Swapping residues in a minibinder against a Lactococcus nuclear transport factor 2 family protein

The surface this binder covers is mostly strands and loops, where methionine, valine and aromatic side chains sit among serines, a threonine and exposed backbone. It belongs to a nuclear transport factor 2 family protein from Lactococcus, and the binder is a helical miniprotein of 69 residues. Nothing here is measured: every structure and binding outcome is a computational prediction.

Target sequence: MEDAKKIIILYKDLNDWMVSKQTARLGRLFTEEAYLKHMTGYIQPITEWLEQIDSGEIKYFESTEENVKVLEINNHSAKLLGKNQVKAQVWGSMWSGGLQQIYHFVKINDVWRITGSEASSY

Starting binder: QELEIELDGKTFSESELRQAFAMLGSPEAKKLKELLEKVKQGDKEARKEAKELIRKYRPYVDEFIKKQQ

In silico complex, binder last:
Amino acid sequence: MEDAKKIIILYKDLNDWMVSKQTARLGRLFTEEAYLKHMTGYIQPITEWLEQIDSGEIKYFESTEENVKVLEINNHSAKLLGKNQVKAQVWGSMWSGGLQQIYHFVKINDVWRITGSEASSY
Amino acid sequence: QELEIELDGKTFSESELRQAFAMLGSPEAKKLKELLEKVKQGDKEARKEAKELIRKYRPYVDEFIKKQQ
């Protein structure tokens, strides 16, 4: 399977598992020191994010793919732009809207993993 | 009656604020939730802190509310 298609499938799995709360599966998609950078500049460790999903502090109800583009890819790394319409609850408060994220990937032992992301709204 | 926060000539409802801050993320959403609960209990210092927090993220809050219209 072409690497670009693998990255796109990984992004689809990521969003599906966020909604289905498959935190063990989510964790395997990331490197140990992966981060999620919020639009405010807060850099969240992946372990914190997974704990918040497990506890229900963050709940994803819907994440509908609107646009996905592989920005860069070579034999060792990749960058993907994803735009999804999200419906989520954070600390008991609902929001719905467009979430744009740039995901960074590395290929380790023929397996693609996420090293981090940066979010913005659209 | 829903709680409202007046800031710089504009009035924000609790619902708008909680939704906007949920978009911003976990630390901001948590902080706002805690402050607004204290405001409901009459805490004047919490009201001042809530206004400062809203002012800090004002461009994001304004954009979020605009997109809901």

Each mutant makes one swap in the template, meaning the best design so far, and is compared with it. The starting binder is the first template.

1. Y57S. In the binder's third helix, Y57 rests against target T40. The model rates this mutant much less likely to bind. It finds no dependable placement for the binder, so there are no new contacts to read. Serine probably falls short of T40, and losing the ring may also weaken the binder's own packing.

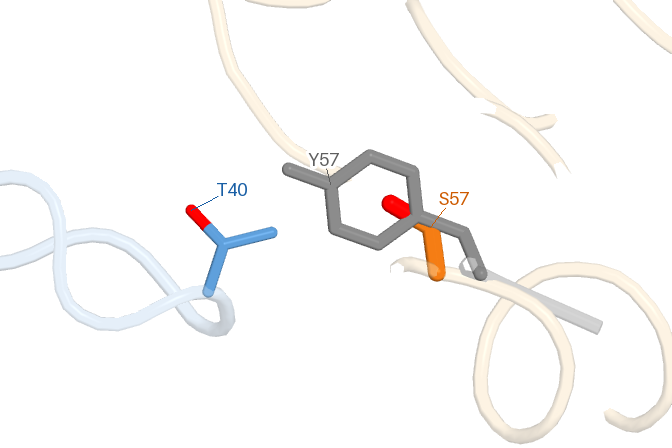
Y57S beside target T40, with the old side chain in gray, the new one in orange and the target in blue. Only one of the repeated predictions is pictured each time, with dashes for its possible hydrogen bonds; the text goes by what most predictions agree on, which may be fewer bonds.

2. E28I. Binder E28, in the second helix, lies against target T40 and hydrogen-bonds to it. Binding becomes far less likely, by the model, and the docking is uncertain. Isoleucine has no polar group to replace that bond, which may be the trouble.

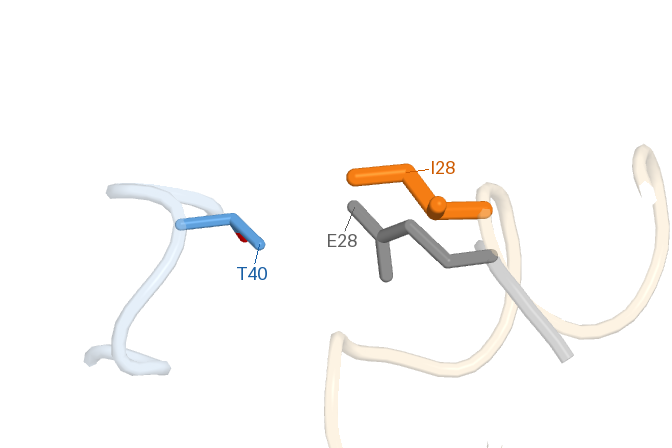
E28I and target T40.

3. A29W. Next along the helix, binder A29 touches target V90 and W91. With tryptophan there, the predicted chance of binding drops sharply. No reliable complex emerges, plausibly because a double ring cannot fit where a methyl group sits.

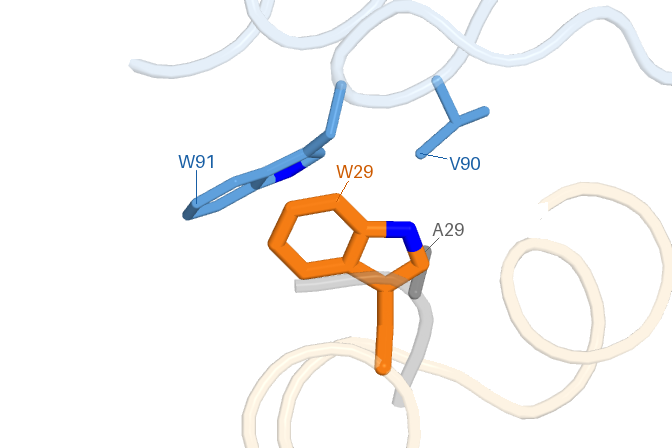
A29W with target V90 and W91.

4. A22L. A22, in the binder's first helix, nestles among target V90, S93 and W95. The leucine mutant is much less likely to bind, by the model, which cannot settle on an arrangement. Leucine might seem a good partner for valine and tryptophan, but the space appears too shallow for it.

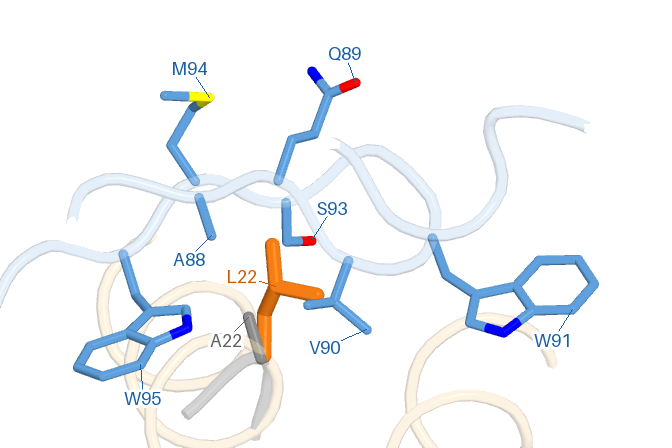
A22L overlaid on the template's pose, near target V90, S93 and W95.

5. P27L. Binder P27, near the start of the second helix, leans on target Y42. By the model this mutant is more likely to bind, and it becomes the template. Leucine keeps the Y42 contact. Binder E28 now also touches and hydrogen-bonds to target H38, and binder K33 meets target W91, though binder S26 loses a hydrogen bond to W91. A longer nonpolar side chain may cover the tyrosine better, or removing proline may let the helix settle differently.

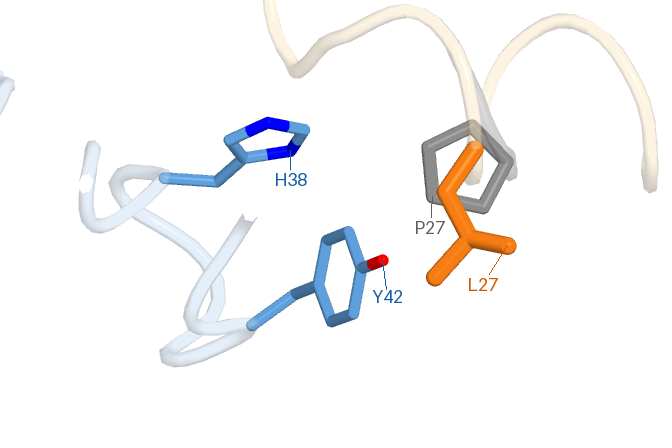
P27L with target H38 and Y42.

6. S26Y. Binder S26 hydrogen-bonds to target Q52, touches I58 and bonds through its backbone to W91. The model makes the tyrosine version far less likely to bind. The ring lies against target Q52, E57, I58 and W91, keeps the backbone bond and adds a hydrogen bond to E57. However, the Q52 bond goes, binder E28 leaves target H38, and binder L24 leaves target M39. The bulk probably gains its local contacts by pushing neighbors out of place.

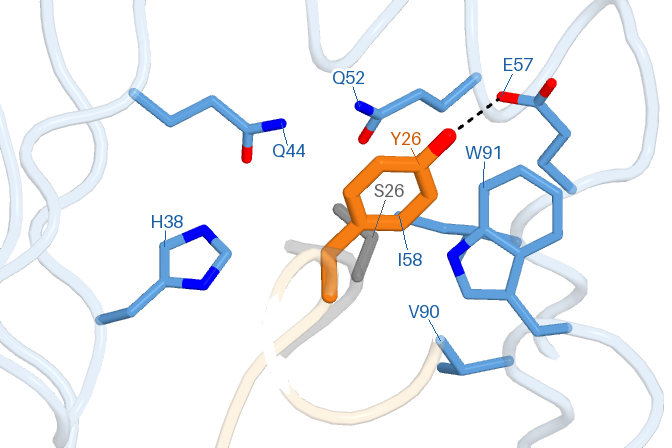
S26Y among target residues including Q52, E57, I58 and W91.

7. K67I. Near the end of the third helix, binder K67 touches target Y122 and hydrogen-bonds to its backbone and to S121. Predicted binding is much less likely after this swap. Isoleucine makes no lasting contact with the target. Binder F64 and Q68 pick up contacts, but binder A22 stops packing on target W95, and binder M23 and L24 slip off target M39. Lysine's reach and terminal amine seem to tether this edge of the interface.

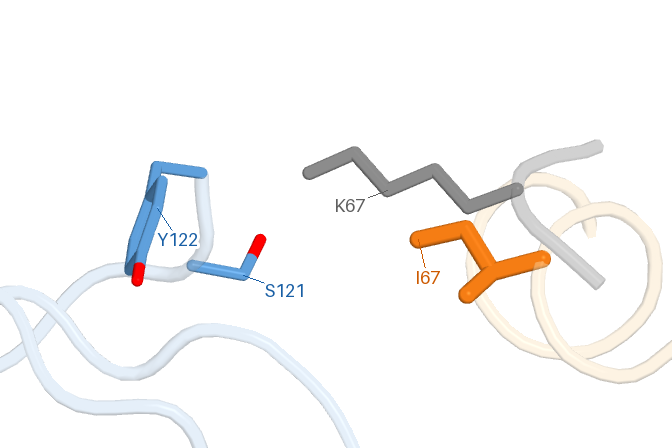
K67I with target S121 and Y122.

8. A22Y. In the current template, binder A22 sits against target V90, S93 and W95, with a backbone hydrogen bond to W95. Tyrosine leaves the binder far less likely to bind, by the model. As with leucine, no trustworthy pose results, which again suggests a lack of room.

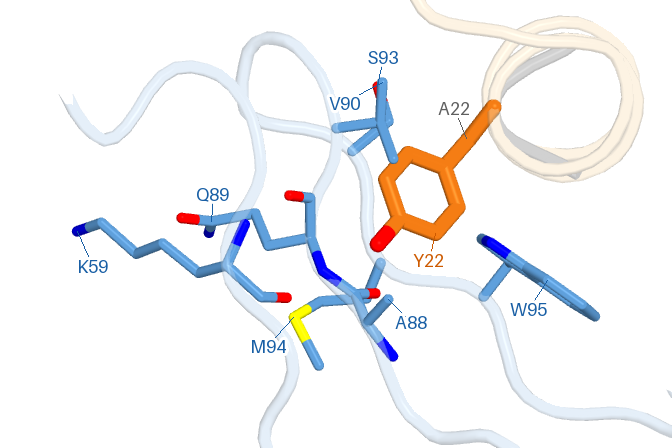
A22Y overlaid on the template's pose, near target V90, S93 and W95.

9. Q19S. Binder Q19, in the first helix, only grazes target M94 and W95. This mutant is more likely to bind, by the model, and takes over as the template, with L27 retained. S19 hydrogen-bonds to the backbone of target M94, and binder Q68 gains a bond to the backbone of target S96. A short hydroxyl side chain probably suits the edge of this strand better than a long, flexible amide.

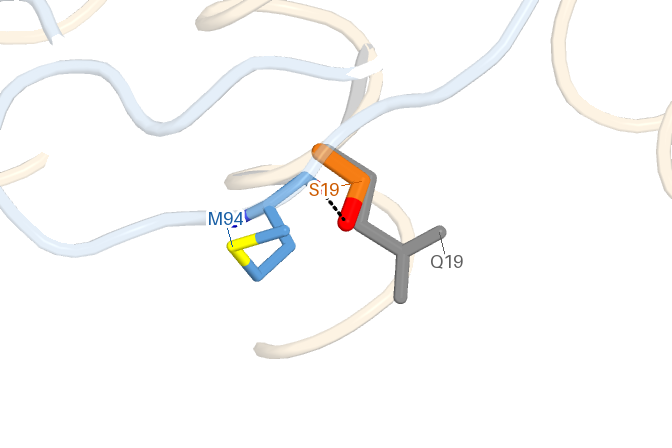
Q19S and target M94.

10. M23Y. Binder M23, also in the first helix, is in contact with target M39 and W95. The model finds the mutant about as likely to bind as the template, so methionine stays. Tyrosine keeps both contacts, reaches target S121 and hydrogen-bonds to the backbone of target G98. There seems to be room for a ring here, but the extra contacts bring no clear benefit.

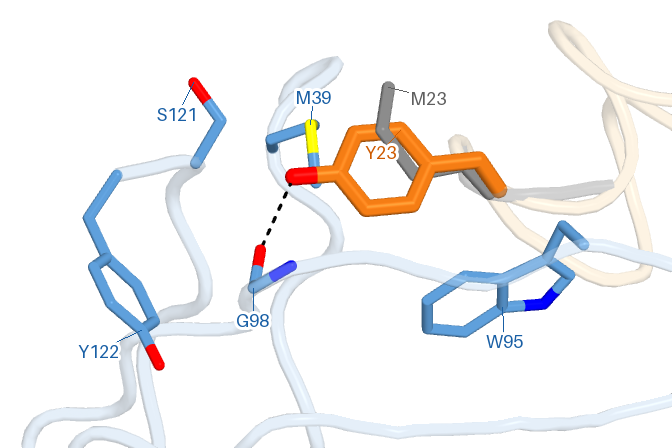
Close-up of M23Y with target M39, W95, G98, S121 and Y122.

11. A22M. The swap replaces the binder alanine that faces target V90, S93 and W95 and bonds to W95 through its backbone. The modelled likelihood of binding falls steeply, and the binder's placement is again unresolved. Even a flexible, unbranched side chain appears too large.

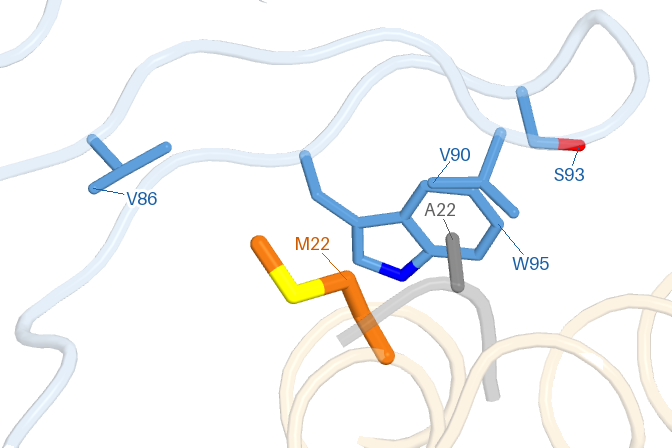
A22M with target V86, V90, S93 and W95.

12. E28M. Binder E28 now lies against both H38 and T40 of the target and hydrogen-bonds to each. With methionine, the design is much less likely to bind, by the model. The binder moves to a different pose, where M28 touches target E33 and binder A22 loses both its contact with target V90 and its backbone bond to W95. Methionine has similar reach to glutamate, so the missing carboxylate is the likely cause.

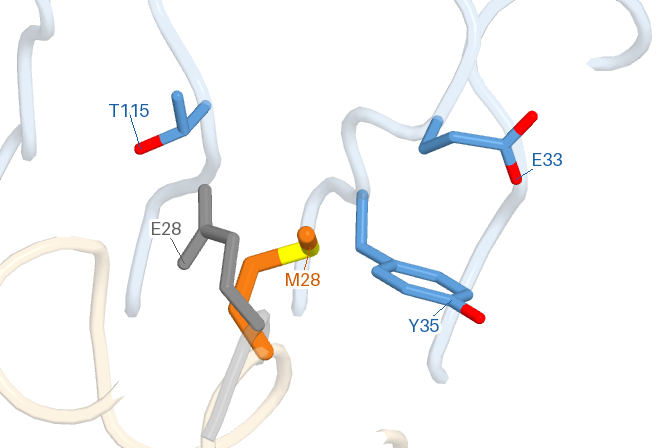
E28M with the two binders overlaid, showing target E33, Y35 and T115.

13. L27Y. Binder L27, introduced in mutant 5, rests on target Y42. The model judges tyrosine more likely to bind, so the template now carries Y27 along with S19. The Y42 contact persists, while binder S26 trades a hydrogen bond to target Q44 for one to W91. A broad aromatic ring may match Y42 better than leucine does, although the contacts alone do not establish that.

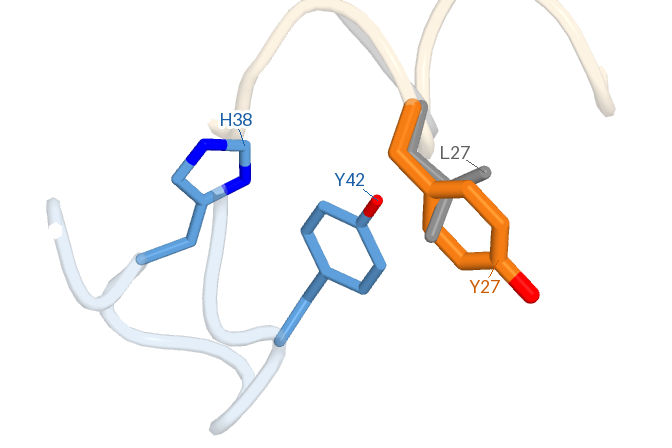
L27Y with target H38 and Y42.

14. A29L. In this template, binder A29 just brushes target V90 and W91. Leucine makes binding far less likely, by the model. It does fill in against both residues, and binder K33 gains a bond to the backbone of target W91. But binder S26 loses its own backbone bond to W91 and its contact with target I58. Together with A29W, this suggests that added bulk wedges the helix away from its preferred seat.

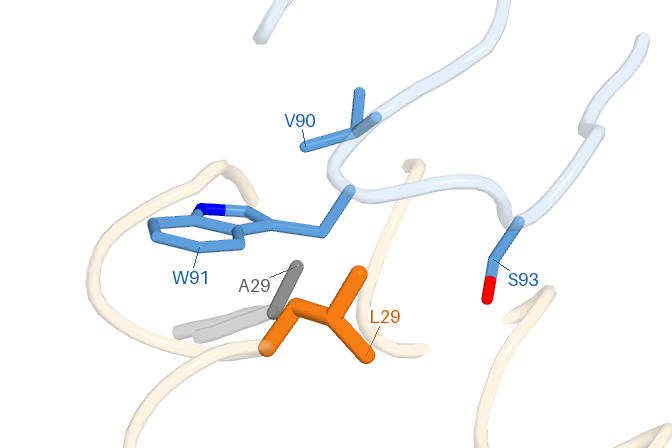
A29L with target V90, W91 and S93.

15. E28S. The binder glutamate being replaced touches and hydrogen-bonds to target H38 and T40. This mutant is less likely to bind, by the model, though the setback is smaller than those seen with isoleucine or methionine. Serine hardly reaches T40, and binder Y60 loses its packing and hydrogen bond with target M39. Polarity alone appears insufficient: the position seems to need a hydrogen-bonding group at the end of a long side chain.

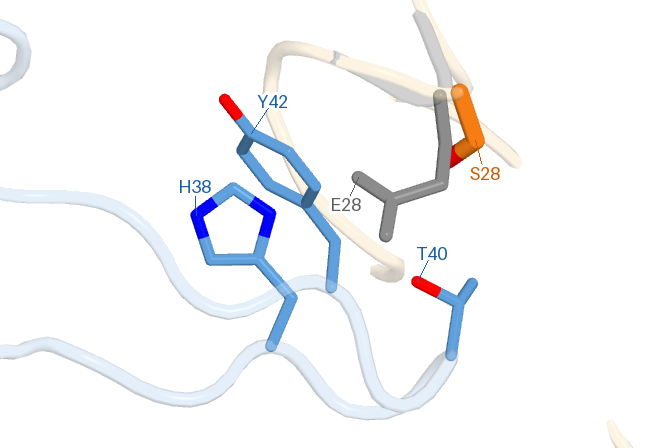
E28S with target H38, T40 and Y42.

16. R18K. Binder R18, in the first helix, hydrogen-bonds to target S93. The predicted likelihood of binding is essentially unchanged, and the template keeps arginine. Lysine only skims S93, so that bond appears dispensable, at least when the positive charge remains. Binder S26 also trades a bond to target W91 for one to Q44, which suggests that the opposite trade does little to explain mutant 13.

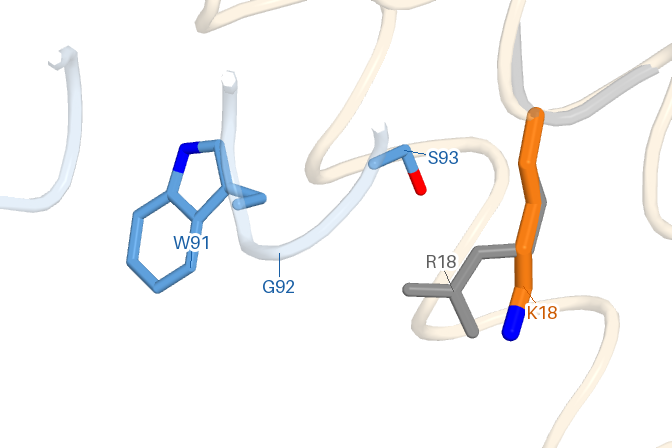
R18K with target W91, G92 and S93.

17. A22V. Binder A22 still contacts target V90, S93 and W95 and holds its backbone bond to W95. By the model, valine is much less likely to bind. It touches the same residues, but the backbone bond is gone, as are hydrogen bonds from binder S26 to target W91 and from binder Q68 to target S96. Even two extra methyl groups probably hold the helix too far from the strand.

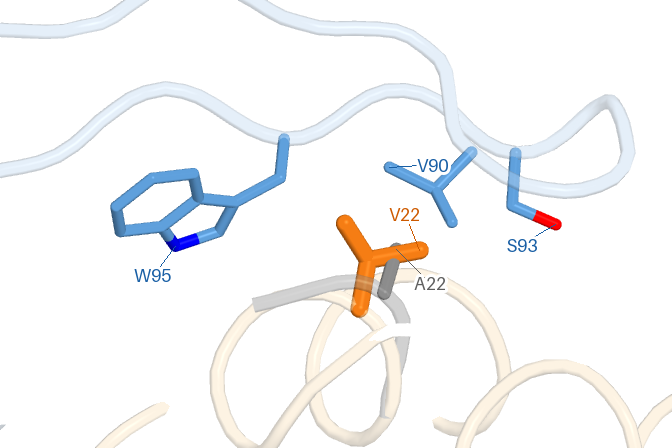
A22V with target V90, S93 and W95.

The best design overall is mutant 13, which differs from the start by Q19S and P27Y, the latter reached by way of leucine. By the model it is far more likely to bind than the starting design, and its interface is predicted with confidence.

Final binder: QELEIELDGKTFSESELRSAFAMLGSYEAKKLKELLEKVKQGDKEARKEAKELIRKYRPYVDEFIKKQQ

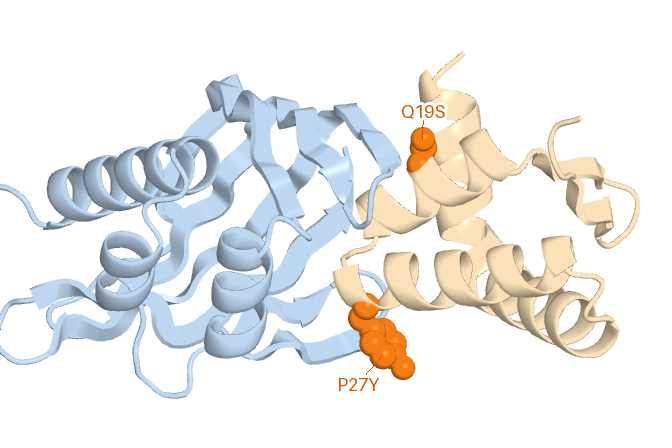
The final complex, with the target in pale blue, the binder in pale orange and the side chains changed from the start as orange spheres.

For this target, the predictions favor a close fit against V90, W91, S93 and W95. Keep alanine at binder positions 22 and 29, where every larger replacement tried does much worse, and prefer serine to a bulky ring at 26. Serine at binder position 19 suits the backbone of target M94.

Larger side chains fit elsewhere. Binder position 27 favors tyrosine over leucine, and leucine over proline, against target Y42. Position 23 accepts methionine or tyrosine against target M39 and W95, and position 57 does far better with tyrosine than serine beside target T40. Binder L24, K30, Y60 and F64 also line the interface, but no swap tests them.

The favored long polar residues are glutamate at binder position 28, for target H38 and T40, and lysine at 67, for the backbone of target Y122. Position 18 tolerates arginine or lysine. Above all, the predictions argue against making 28 or 67 hydrophobic, and against adding bulk that wins local contacts at the expense of neighboring hydrogen bonds.